# Designing a minibinder for a YCII-related protein

The target is a YCII-related domain-containing protein from Pirellulales.

Target sequence: MRYVCLGYMDAPAWKLLPLAERGAFRDECRGYAELLAKAGHVVACEALDCEENAATLRLHHGAAAVEPGCLVGGGRTTLRGMLVIEASDMNHAIQLMARHPVVQRGGSVEVRPAATWETTGRVDGGEKSLRKPAGAVEAGRFRSTNS

Starting minibinder: GRPLRIEFGRDEEGNLVPEFGGHPWFSRILEEDASPTAYPIAAALLILALEEDEELSEEEREAIRRFMRRIAEAMGLSVEEAEREARELIEEIR

Folding the sequences together gives this model.
Amino acid sequence: MRYVCLGYMDAPAWKLLPLAERGAFRDECRGYAELLAKAGHVVACEALDCEENAATLRLHHGAAAVEPGCLVGGGRTTLRGMLVIEASDMNHAIQLMARHPVVQRGGSVEVRPAATWETTGRVDGGEKSLRKPAGAVEAGRFRSTNS
Amino acid sequence: GRPLRIEFGRDEEGNLVPEFGGHPWFSRILEEDASPTAYPIAAALLILALEEDEELSEEEREAIRRFMRRIAEAMGLSVEEAEREARELIEEIR
């Protein structure tokens, strides 16, 4: 089963780190990801650039509006990277992340199961309508509604 | 599982030193105020390279062994103790 692991650091503390120490931290995280990959657990791994290089996109009156910066920027935590891992269950995924440099350096890793695209529409009783894609025509009206 | 390969460069004195990710990270963790969390990870990567990369030259193997001694010294451990901690990390991840 796949788990998405999001690494967060304290934003004030991160901003005070010298550039060389940020680089050393990135290399340490890369080393840990390589150990996980060697063991067959890594599906994807990305370290993120600084938040100032992000852009946030949303619709405003039917048109795309783009704001510089990240959506949750200026908060207390900063998202530094992502791992997608293969693990047997949530407890296993947590165990694999327990020694991650983010956690060991006082940051936090959010571990979340990856969603499947299969319908589970037994709750709404309309399983057929949930499973019946209206062919390709629905691609142009993809909703942001969850589940 | 995929093969792990460690790269090598030379320091200012011409000595062969291990590198990771195209950077002298291994050397930097010993020469800077690096986090103690880096040492077990670095040791684990080096142990796996020694065990799995059959194409390493004897000079490259000796460079790894020399670097492992320096990591152990930084940890305040014998080489055998540092290797045991690194192997525990490897097993925790398997």

Every structure and outcome here is a computed prediction, and no affinity has been measured.

## 1. Leu89 to Tyr

Is the binder improved by changing its Leu89 to Tyr? It appears not; predicted binding worsens. Leu89, in the binder's fourth helix, rests against the target's Arg99. Tyrosine reaches the target's Tyr32 and Leu35 instead. These look like good partners for a ring, but they may not make up for leaving Arg99. The starting design remains the incumbent.

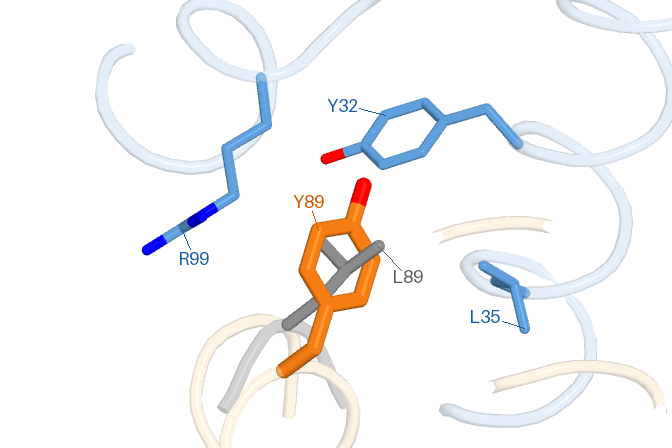
Leu89 to Tyr beside the target's Tyr32, Leu35 and Arg99, with the old side chain gray, the new one orange and target residues blue. Dashes in these pictures mark polar contacts in a single prediction; only those that persist from model to model count as bonds in the text.

## 2. Ser35 to Ala

Is complex formation favored or disfavored by changing Ser35 to Ala? Neither, the prediction says. This binder loop serine lies against the target's Arg105, while alanine only grazes Arg105 and Glu28. The hydroxyl seems to contribute little in this design, and the incumbent stays.

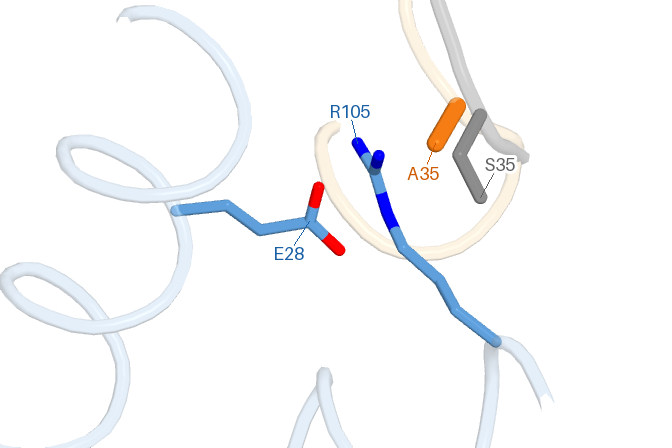
Ser35 to Ala, with the target's Glu28 and Arg105.

## 3. Gly1 to Tyr

Does changing Gly1 to Tyr help or hurt? It helps predicted binding. With no side chain, the binder's first residue hardly reaches the target's Ala37 and Lys38. Tyrosine settles against the target's Ala33, Ala37, Val42 and Cys45, and hydrogen bonds to Glu34, including its backbone. The gain probably comes from covering a largely nonpolar patch that glycine leaves bare. This variant becomes the incumbent.

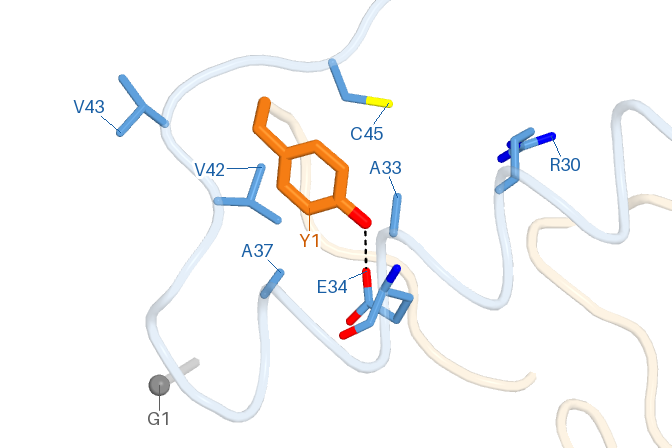
Gly1 to Tyr near the target's Glu34, Ala37, Val42 and Cys45, with the old binder laid onto the new pose.

## 4. Ala44 to Ser and Glu52 to Leu

Would swapping the incumbent for a variant with Ala44 to Ser and Glu52 to Leu improve our hit? No, it is a predicted setback. Both sit in the binder's second helix. Serine keeps alanine's contact with the target's Leu35, but brings a polar group to a greasy partner. Glu52 brushes the target's Lys38, whereas leucine finds no lasting partner and removes a complementary charge. Either change could be responsible, and neither is kept.

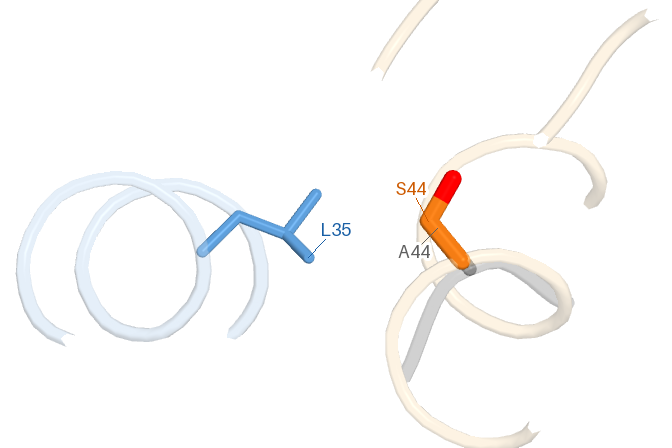
Ala44 to Ser, next to the target's Leu35.

## 5. Ile29 to Lys

Does changing Ile29 to Lys make a better binder? Apparently not; modelled binding weakens. Neither side chain at this position in the binder's first helix keeps in touch with the target, so direct contacts do not explain the result. Elsewhere, binder Ala38 loses its backbone hydrogen bond to the target's Glu28, which may mean that isoleucine helps hold the binder in shape. Ile29 stays.

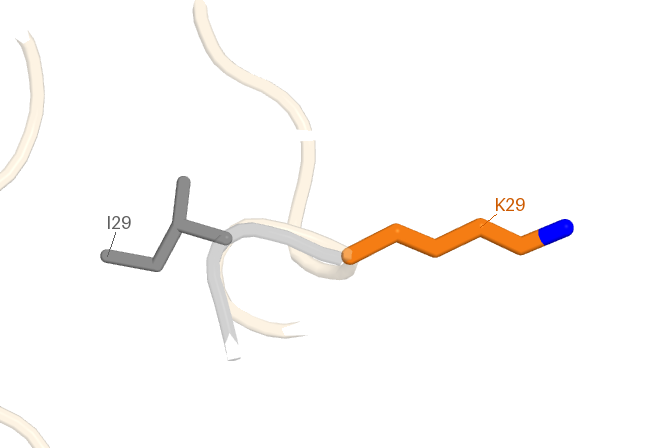
Ile29 to Lys, with the old binder laid onto the new pose and no target residue near enough to draw.

## 6. Leu45 to Gln and Ile93 to Leu

Do Leu45 to Gln and Ile93 to Leu favor or disfavor the complex? They are predicted to disfavor it. Leu45, in the binder's second helix, covers the target's Gly31, Glu34 and Leu35, and polar glutamine holds on to only Leu35. In the fourth helix, Leu93 preserves isoleucine's contacts with the target's Tyr32, Leu35 and Leu36 and its backbone hydrogen bond to His41, and adds Leu96. Position 45 looks the likelier cause, though the pairing leaves that open. Both changes are dropped.

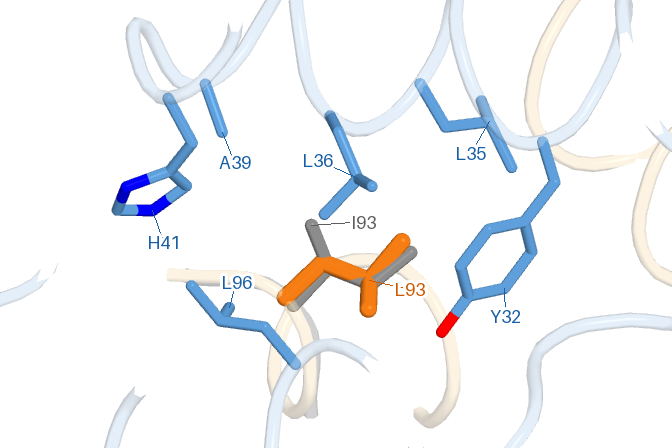
Ile93 to Leu among the target's Tyr32, Leu35, Leu36, His41 and Leu96.

## 7. Phe20 to Leu and Thr37 to Val

Do Phe20 to Leu and Thr37 to Val help or hurt? Together, they help the computed binding. On the binder's second strand, Phe20 lies over the target's Arg30 and Gly31, while leucine meets Glu34 instead. In the second helix, Thr37 hydrogen bonds to the target's Glu28 and touches Gln104. Valine gives up that bond but nestles against Glu28, Pro101 and Gln104.

Valine is threonine with a methyl in place of the hydroxyl, which plausibly suits a neighboring proline ring. Neither change can take sole credit, and both enter the new incumbent.

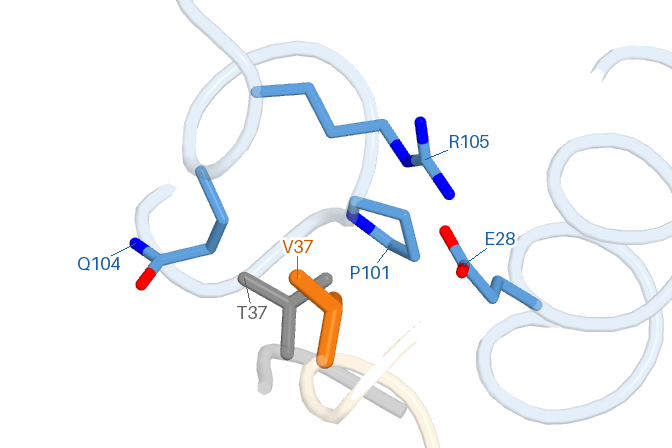
Thr37 to Val, with the target's Glu28, Pro101, Gln104 and Arg105.

## 8. Leu45 to Val and Arg94 to Trp

Would a variant with Leu45 to Val and Arg94 to Trp be a step up from the incumbent? No, the predicted setback is large. Binder Leu45 now spans the target's Glu34, Leu35 and Lys38, and the shorter valine reaches just Leu35. At the binder's tail, tryptophan leans on the target's Lys38 and Ala39, but Arg94's backbone hydrogen bond to His92 is gone. Lost reach at position 45 could matter, as could the rearranged tail. The incumbent stands.

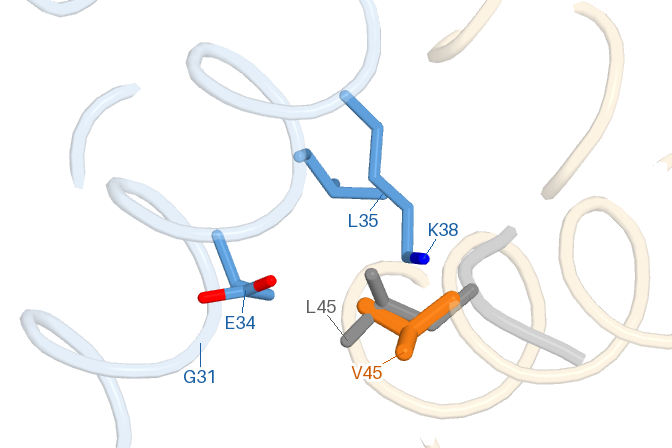
Leu45 to Val, with the target's Gly31, Glu34, Leu35 and Lys38.

## 9. Asp33 to Glu and Leu45 to Val

Is the binder improved by Asp33 to Glu together with Leu45 to Val? It appears not; predicted binding falls sharply. In the incumbent, the binder's loop residue Asp33 only skims the target's Ala20 and Ala24, while Leu45 lies across Glu34, Leu35 and Lys38. The variant cannot be placed reliably on the target, so there are no new contacts to interpret. Val45 is common to this variant and the previous one, which casts suspicion on it without isolating it. Neither change goes forward.

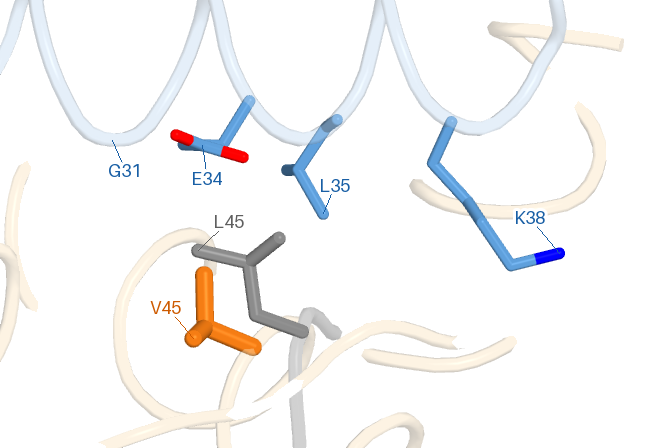
Leu45 to Val, shown with the target's Gly31, Glu34, Leu35 and Lys38.

## 10. Leu20 to Arg

Is complex formation favored or disfavored by changing Leu20 to Arg? Strongly disfavored, in the model. Arginine keeps the binder strand's contact with the target's Glu34 and adds a salt bridge to it. However, the binder's Tyr1 loses the target's Val43, and its Leu4 and Trp25 lose hydrogen bonds to Lys38 and Asp27, respectively. The long, charged side chain may unsettle its neighbors by more than the bridge repays. Leu20 is retained.

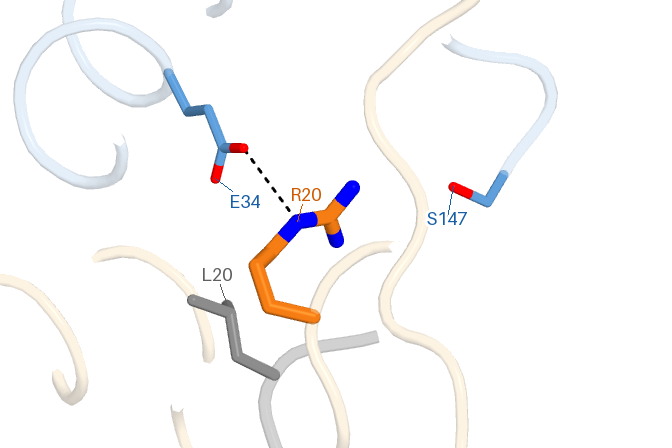
Leu20 to Arg, with the target's Glu34 and Ser147.

## 11. Ala34 to Val and Ser35 to Asn

Do Ala34 to Val and Ser35 to Asn help or hurt? Neither; expected binding is about the same. In this binder loop, valine firms up alanine's faint contact with the target's Ala24. Ser35 now hydrogen bonds to the target's Glu28 and Arg105, while asparagine keeps a backbone hydrogen bond to Glu28 and rests against Arg105. As with alanine earlier, the loop seems tolerant. The incumbent is unchanged.

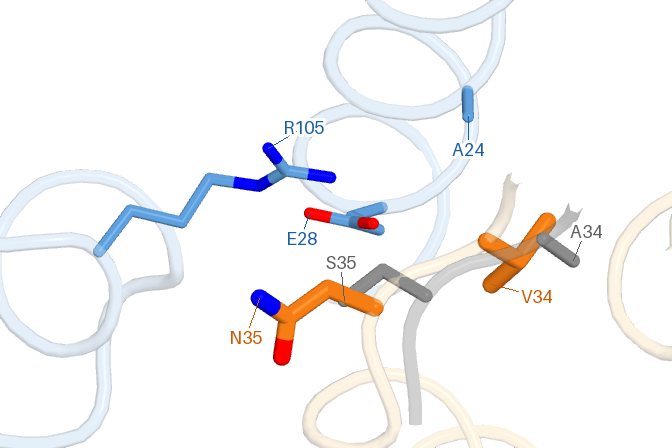
Ala34 to Val and Ser35 to Asn, near the target's Ala24, Glu28 and Arg105.

## 12. Tyr1 to Phe and Glu91 to Met

Would trading the incumbent for a variant with Tyr1 to Phe and Glu91 to Met improve our hit? No, it is predicted to be a lateral move. At the binder's tip, phenylalanine loses tyrosine's hydrogen bond to the target's Glu34 and its contact with Val43, but stays on Ala37 and Val42 and picks up Cys45. Position 91, in the fourth helix, does not engage the target either way. This suggests that the ring matters more than its hydroxyl. The incumbent carries on.

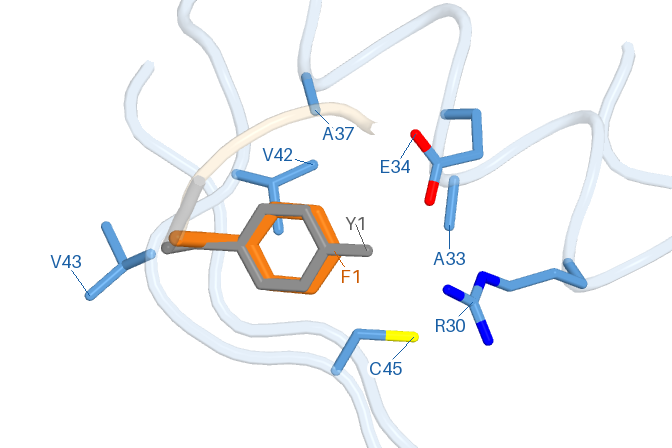
Tyr1 to Phe, with the target's Glu34, Ala37, Val42, Val43 and Cys45.

## 13. Leu4 to Met and Leu45 to Ile

Do Leu4 to Met and Leu45 to Ile make a better binder? It seems not; computed binding declines. Leu4, in the binder's opening loop, touches the target's Glu34 and makes backbone hydrogen bonds to Glu34 and Lys38. Methionine merely lies against Lys38. Ile45 keeps the target's Leu35 and gains Gly31, but lets go of Glu34 and Lys38.

Binder Tyr1 also loses its hold on Ala37 and Val42 and its hydrogen bond to Glu34. Salt bridges from the binder's Arg2 and Glu52 apparently do not compensate. Side chain shape may matter at either position, and both leucines stay.

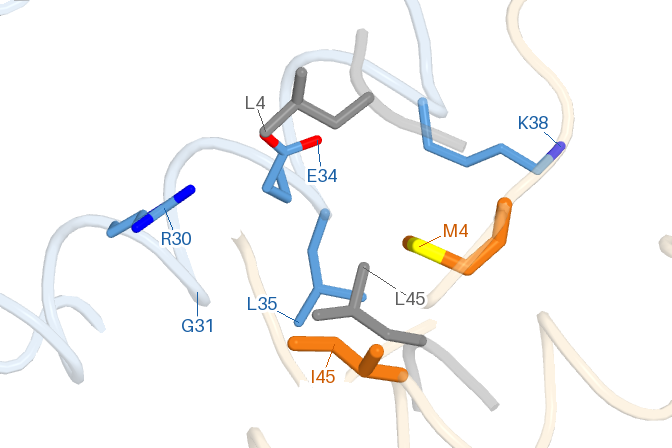
Leu4 to Met and Leu45 to Ile, with the target's Gly31, Glu34, Leu35 and Lys38.

## 14. Ile41 to Gly

Does changing Ile41 to Gly favor or disfavor the complex? It heavily disfavors it, by prediction. Ile41 projects from the binder's second helix onto the target's Gly31, Tyr32 and Pro101. Glycine loses all of these and scarcely reaches Leu35. It probably leaves a hollow in the nonpolar middle of the interface, and may also loosen the helix. Ile41 remains.

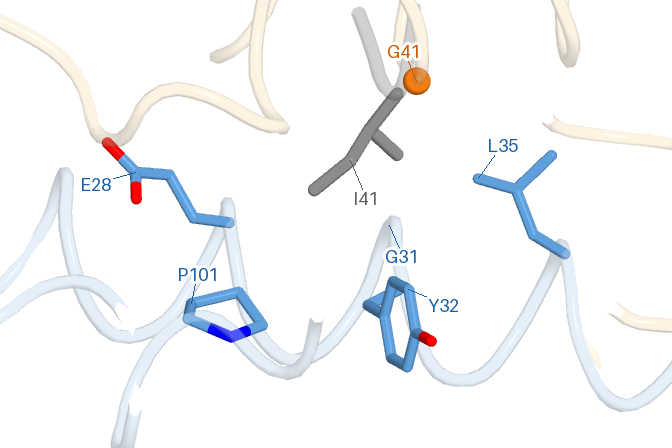
Ile41 to Gly, with the target's Gly31, Tyr32, Leu35 and Pro101.

## 15. Ala44 to Glu

Does changing Ala44 to Glu help or hurt? It hurts predicted binding. From the binder's second helix, glutamate still touches the target's Leu35 and forms a salt bridge with Arg99. But binder Glu92 loses its own bridge to Arg99, and Leu89 slips off Leu35. The change seems to replace an existing charge pair while putting a polar group beside a nonpolar patch, as serine did here. Ala44 is kept.

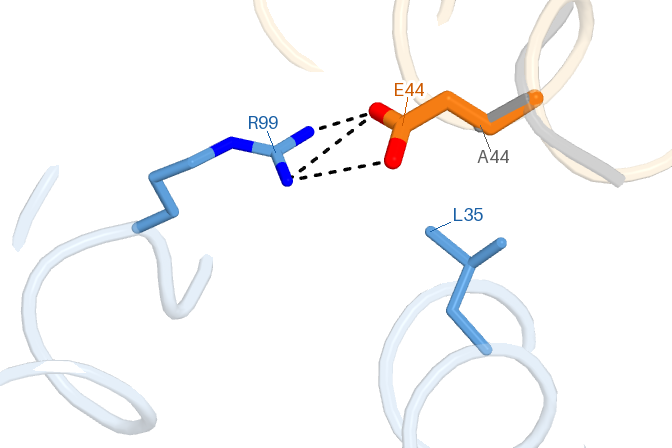
Ala44 to Glu, with the target's Leu35 and Arg99.

## What the predictions favor

The best design overall is variant 7, carrying Gly1 to Tyr, Phe20 to Leu and Thr37 to Val. It is predicted to bind far better than the starting design, with a confidently modelled interface.

Final sequence: YRPLRIEFGRDEEGNLVPELGGHPWFSRILEEDASPVAYPIAAALLILALEEDEELSEEEREAIRRFMRRIAEAMGLSVEEAEREARELIEEIR

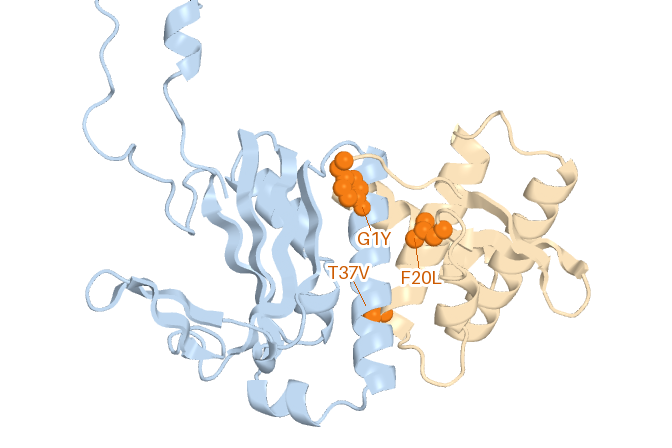
The final complex, with the target pale blue, the binder pale orange and side chains that differ from the start as orange spheres.

The predictions favor nonpolar coverage of the target helix bearing Gly31, Tyr32 and Leu35, and of nearby Pro101. On the binder, that means a bulky isoleucine at 41, a small alanine at 44 and leucine at 89, with Ile93 alongside. Leucine looks safest at 45, since every variant replacing it fares worse, though always with a second change. Leu20 and Val37 are favored as a pair. Position 1 wants an aromatic ring against the target's Ala37 and Val42, and either tyrosine or phenylalanine seems to serve.

Around this core, the best design pairs binder Arg28 with the target's Asp27 and binder Glu92 with Arg99, while Leu4's backbone bonds to Glu34 and Lys38. Binder positions 34, 35 and 91 appear forgiving. The predictions argue against hollowing out position 41, putting lysine in place of Ile29, or adding charges at 20 and 44, where new salt bridges come at the expense of existing contacts.